# Swapping side chains on a minibinder for a DUF6455 protein

The target is a DUF6455 domain-containing protein from Xanthobacteraceae, or possibly one domain of it: MRVDTIDERLALFRQMMERAGLDPESTTISEEALMAAAQRCLGCRVGEECRTWLRDVPDHHPPAGFCRNVETFAAWVEQQVSEDLARREQAGSVGTGATGVA

The starting design is a minibinder of 94 residues: SALAYRLVSTDVGPVEAPYAKAAGGRMALGYIILHYVDPKGRKLSIAAMMDPNGEIFDIKLLSIRKRNISRKDLDALKAKFRADKERAAREALQ

The site is partly helical, with a hydrophobic surface formed by target Ile6, Leu10, Phe13, Leu34, Met35, Ala38 and Leu42. Around it lie the target's N-terminus, a loop from Pro24 to Ser30, and polar residues such as Gln39 and Arg45. The binder meets this site with several strands and loops.

Every structure and outcome here comes from a model's prediction, and none from an experiment. Each variant is made from, and compared with, the working design, meaning the best one so far.

## Phenylalanine in place of Lys43, glycine in place of Ala47

What is your call on these swaps in the binder's third strand: keep, cut, or indifferent?

Result: Cut; predicted binding worsens. Lys43 only grazes target Glu32, whereas phenylalanine lies against Glu31, Glu32 and Met35. Glycine gives up alanine's light touch on target Leu42, and binder Asp11 loses its hydrogen bond to target Gln39. Glycine may loosen the strand, but the two swaps cannot be judged separately.

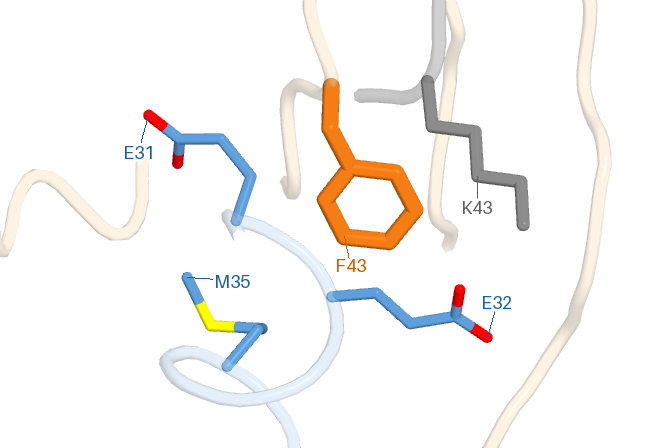
Phenylalanine (orange) in place of Lys43 (gray), with target Glu31, Glu32 and Met35 in blue. Each close-up shows one of several predicted models, with close polar atoms joined by dashes; the description keeps to bonds found in a majority of the models.

## Methionine in place of Ile33

With methionine in the second strand, how does the binder compare with the working design?

Result: It is predicted to bind worse. Ile33 rests on target Gln39 and Leu42, but methionine retains only Gln39. The pose shifts, parting binder Asp11 from target Gln39 and binder Leu29 from target Val3. Branched isoleucine probably makes a firmer support, and it stays.

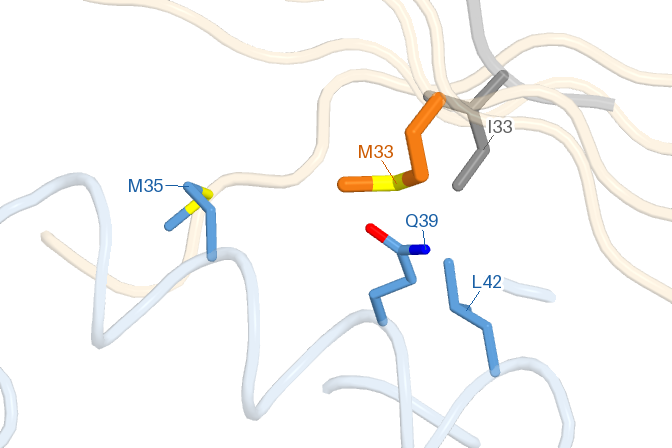
Methionine in place of Ile33, with target Met35, Gln39 and Leu42.

## Lysine in place of Ala17

Does lysine at this loop position hurt or help binding?

Result: Neither, by the prediction. Ala17 has no consistent partner, and lysine just brushes target Val3, apparently too little to matter. Alanine remains.

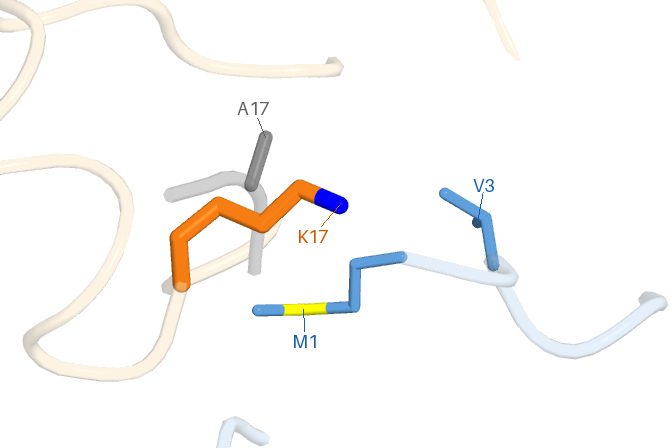
Lysine in place of Ala17, with target Met1 and Val3.

## Lysine in place of Arg65, valine in place of Arg67

A basic question: what does replacing both loop arginines do to affinity?

Result: It leaves predicted affinity about where it was. Arg65 hydrogen-bonds to the backbone of target Pro24, Ser26 and Ile29. Lysine preserves the bonds to Ser26 and Ile29, suggesting that another long, positive donor can serve. Valine forfeits only a faint contact with target Glu31. Neither swap is carried forward.

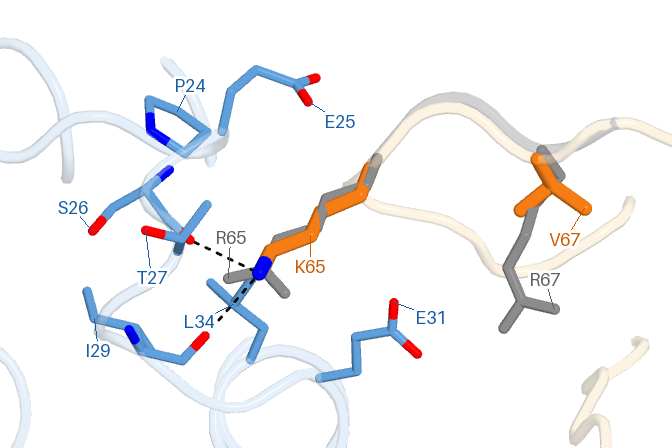
Lysine in place of Arg65 and valine in place of Arg67, with target residues including Pro24, Ser26, Ile29 and Glu31.

## Phenylalanine in place of Leu62

Would you keep this aromatic ring in the binder's loop, cut it, or call it indifferent?

Result: Cut; predicted binding worsens sharply. Leu62 nestles against target Leu10, Met35 and Leu42. The variant cannot be placed reliably on the target, so there are no new contacts to explain the loss.

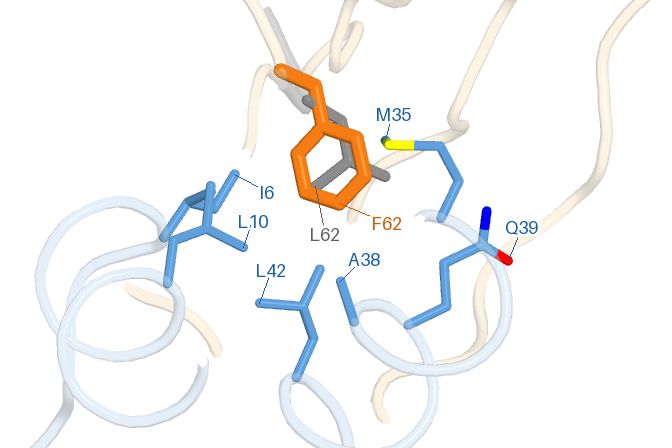
Phenylalanine in place of Leu62, with target residues including Leu10, Met35 and Leu42.

## Isoleucine in place of Glu16

After this loop swap, how does binding compare with that of the working design?

Result: It is predicted to be far worse. Glu16 lies along target Arg45, and with isoleucine no dependable pose emerges. An acidic side chain plausibly suits that positive neighbour much better than a hydrocarbon does. Glutamate stays.

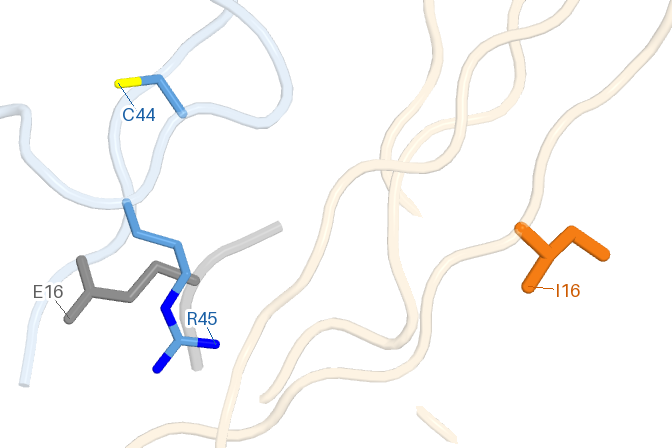
Isoleucine in place of Glu16, overlaid on the earlier design's pose, with target Cys44 and Arg45.

## Tryptophan in place of Ile64

Does a much larger hydrophobic residue in this loop hurt or help?

Result: It hurts predicted binding. Ile64 fits among target Leu10, Phe13, Leu34 and Ala38, and its backbone hydrogen-bonds to target Arg14. Tryptophan keeps Phe13 and Leu34 and reaches Pro24, but loses the rest. The binder shifts, and new contacts, including a salt bridge from its Asp11 to target Arg45, do not compensate. The ring seems too bulky, and isoleucine is retained.

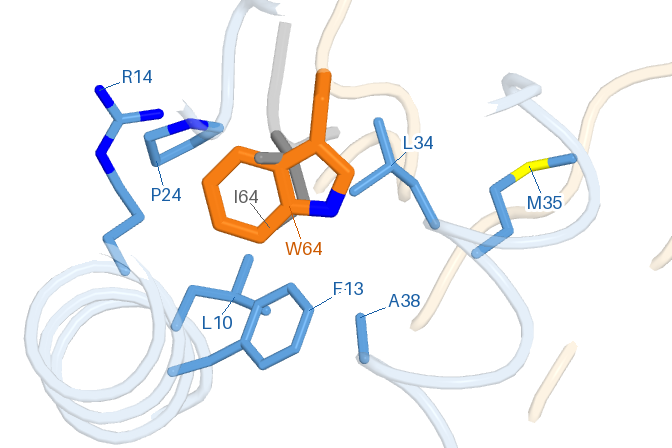
Tryptophan in place of Ile64, with target residues including Leu10, Phe13, Arg14, Pro24 and Leu34.

## Aspartate in place of Ala20, alanine in place of Ser63

What do these two loop swaps do to affinity?

Result: They raise predicted affinity, and both enter the working design. The contacts do not show why. Binder position 20 has no stable partner before or after, and position 63 skims target Leu10 and Met35 either way. Neither swap can be credited alone.

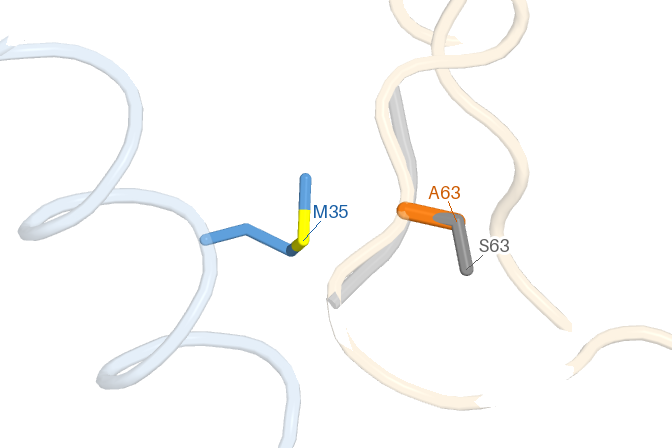
Alanine in place of Ser63, with target Met35.

## Phenylalanine in place of Asp58, serine in place of Arg65

One swap is in the fourth strand and one in the following loop: keep, cut, or indifferent?

Result: Cut; modelled binding is far worse. Asp58 sits against target Thr5 and Ile6 and hydrogen-bonds to the Ile6 backbone. Arg65 holds the target's loop and by now forms a salt bridge with target Glu31. The variant has no trustworthy pose. Phenylalanine cannot make aspartate's hydrogen bond and serine lacks arginine's reach, so either or both could be responsible.

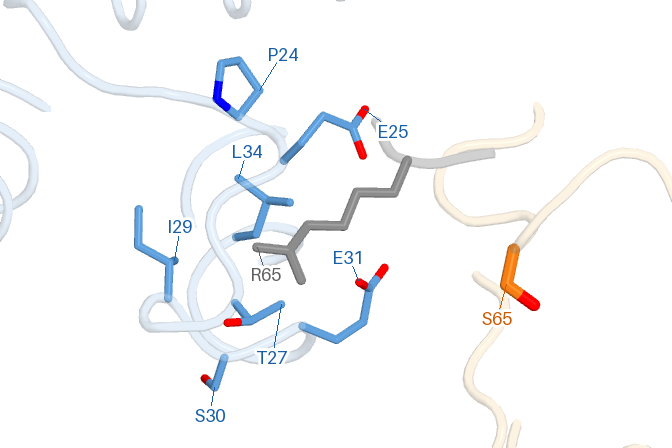
Serine in place of Arg65, overlaid on the earlier design's pose, with target residues including Pro24, Ile29 and Glu31.

## Phenylalanine in place of Leu62, alongside Asp20 and Ala63

Now that the binder carries Asp20 and Ala63, how does the phenylalanine variant compare with the working design?

Result: It is predicted to bind better, and Phe62 is adopted. The ring keeps leucine's contacts with target Leu10, Met35 and Leu42 and adds Ala38 and Gln39, apparently covering the helical surface more fully.

The same swap fares very badly in the starting design, which differs only at positions 20 and 63. Neighbouring Ala63 may help the loop accommodate the ring, though no variant separates its effect from that of Asp20.

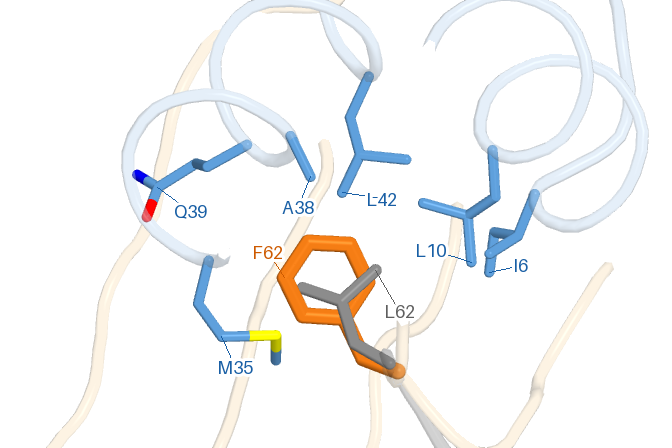
Phenylalanine in place of Leu62, with target Ile6, Leu10, Met35, Ala38, Gln39 and Leu42.

## Leucine in place of Tyr36

Does this second-strand swap hurt or help?

Result: Neither; computed binding is about the same. Neither side chain consistently reaches the target, which probably explains the indifference. Tyrosine stays.

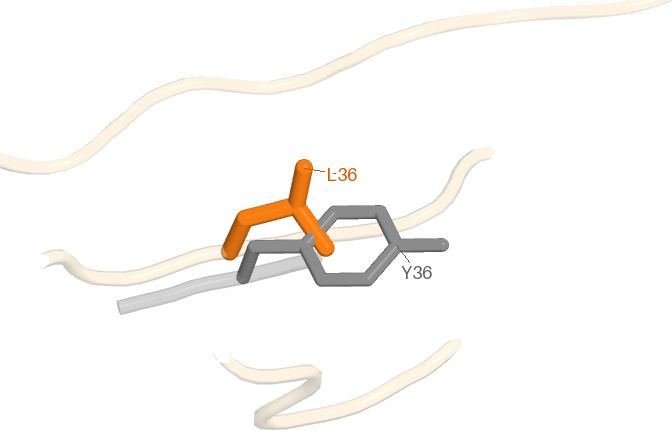
Leucine in place of Tyr36, with no target residue near enough to draw.

## Leucine in place of Arg67

What does removing this loop's positive charge at position 67 do to affinity?

Result: It leaves predicted affinity essentially alone. Arg67 has only a glancing contact with target Glu31 at this stage, and leucine finds no regular partner. As with valine earlier, little seems to be lost. The working design keeps arginine.

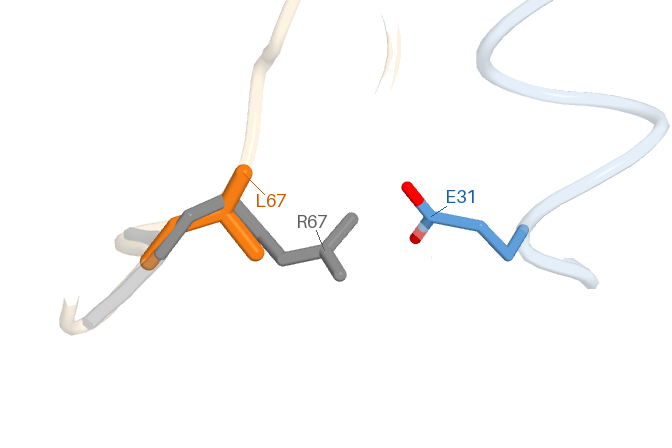
Leucine in place of Arg67, with target Glu31.

## Proline in place of Leu29, glutamate in place of Lys60

What is your call on a loop proline paired with a charge reversal in the fourth strand?

Result: Indifferent; predicted binding is flat. Leu29 leans on target Val3, whereas proline lightly touches Val3, Arg9 and the stretch from Leu42 to Cys44. Lys60 contacts target Ile6 and Asp7; glutamate keeps Ile6 but brings like charge close to Asp7. Meanwhile, binder Glu16 gains a salt bridge to target Arg45 and loses a backbone hydrogen bond to target Gly43. Gains and losses may cancel, and neither swap is kept.

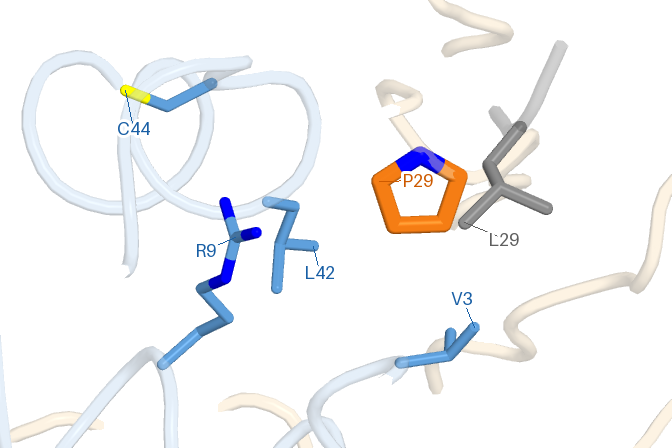
Proline in place of Leu29, with the old binder overlaid on the new pose beside target Val3, Arg9, Leu42 and Cys44.

## Glycine in place of Lys60

With this strand's lysine side chain removed altogether, how does the binder compare?

Result: It is predicted to bind better, and Gly60 joins the working design. Glycine loses the contact with target Asp7 and scarcely reaches Ile6, but binder Met49 gains a contact with target Arg9. Removing a long side chain may let the neighbouring surfaces settle together. Along with the glutamate variant, this suggests that a positive charge opposite Asp7 is dispensable.

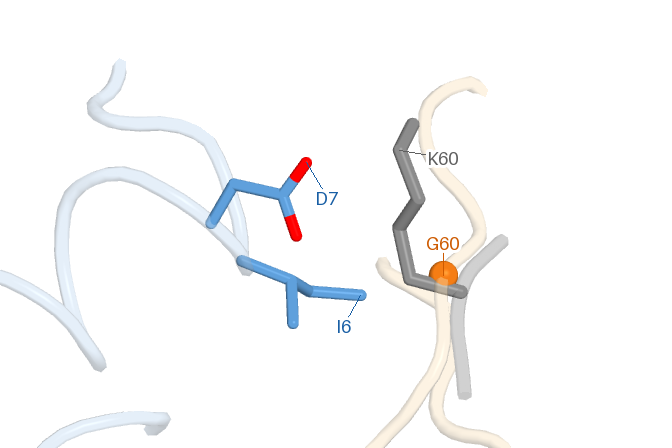
Glycine in place of Lys60, with target Ile6 and Asp7.

## Phenylalanine in place of Arg65

Does an aromatic ring facing the target's loop hurt or help?

Result: It hurts modelled binding. Phenylalanine rests on target Pro24 and Glu25, but arginine's hydrogen bonds to the loop backbone and its salt bridge to target Glu31 are gone. Since lysine is tolerated here, the likely need is for a long, positive hydrogen-bond donor. Arg65 stays.

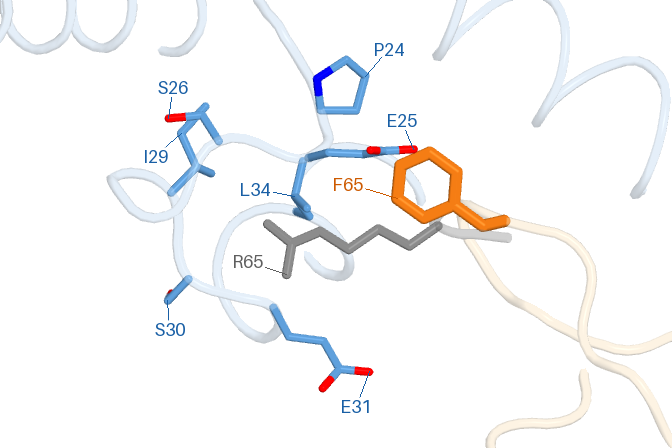
Phenylalanine in place of Arg65, with target residues including Pro24, Glu25, Ser26, Ile29 and Glu31.

## Tyrosine in place of Ala92

What does tyrosine in the helix near the binder's C-terminus do to affinity?

Result: Predicted affinity hardly moves. Neither residue makes lasting contact with the target, so the ring appears to have nothing to add. Alanine remains.

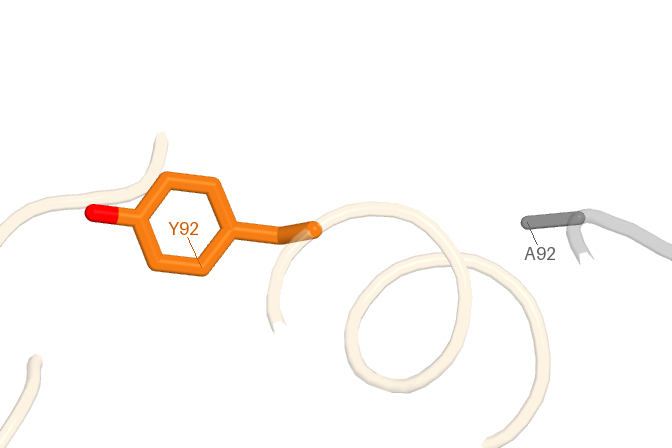
Tyrosine in place of Ala92, with the old binder overlaid on the new pose and no target residue near enough to draw.

## What does this target want from a binder?

The best design overall carries Asp20, Gly60, Phe62 and Ala63: SALAYRLVSTDVGPVEAPYDKAAGGRMALGYIILHYVDPKGRKLSIAAMMDPNGEIFDIGLFAIRKRNISRKDLDALKAKFRADKERAAREALQ

It is predicted to bind far better than the starting design, and its interface is modelled with confidence.

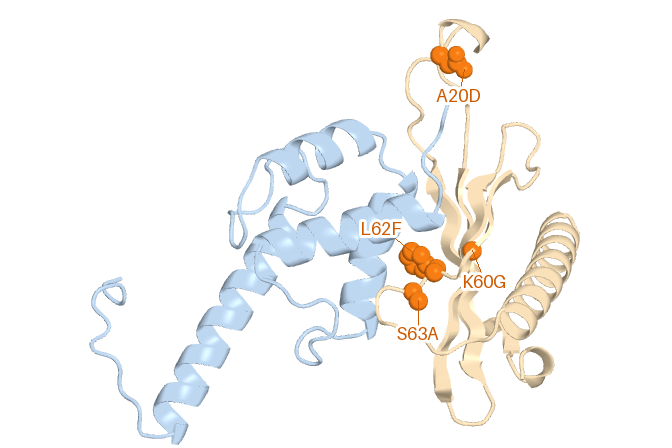
The whole final complex, with the target pale blue, the binder pale orange and side chains that differ from the start as orange spheres.

The predictions favor closely fitted hydrophobic side chains against the target's helices. That means isoleucine at binder positions 33 and 64, and phenylalanine at 62 when Asp20 and Ala63 accompany it. Binder Tyr31 and Met49 extend this packing, though neither is tested by a swap. At position 60, glycine is preferred to lysine.

Around that core, they favor matched polar groups. Binder position 65 suits a long, positive donor for the backbone of the target's loop, and position 16 suits an acid beside target Arg45 and Arg68. Binder Asp58 bonds to the backbone of target Ile6 and looks worth preserving, although it is only changed as part of a pair. Binder positions 17, 36, 67 and 92 tolerate the swaps tried, even though Arg67 pairs with target Glu31 in the final model.

The predictions argue against hydrophobic replacements for binder Glu16 or Arg65, methionine at 33, tryptophan at 64, and Phe43 combined with Gly47. They also argue against installing Phe62 in the starting design on its own.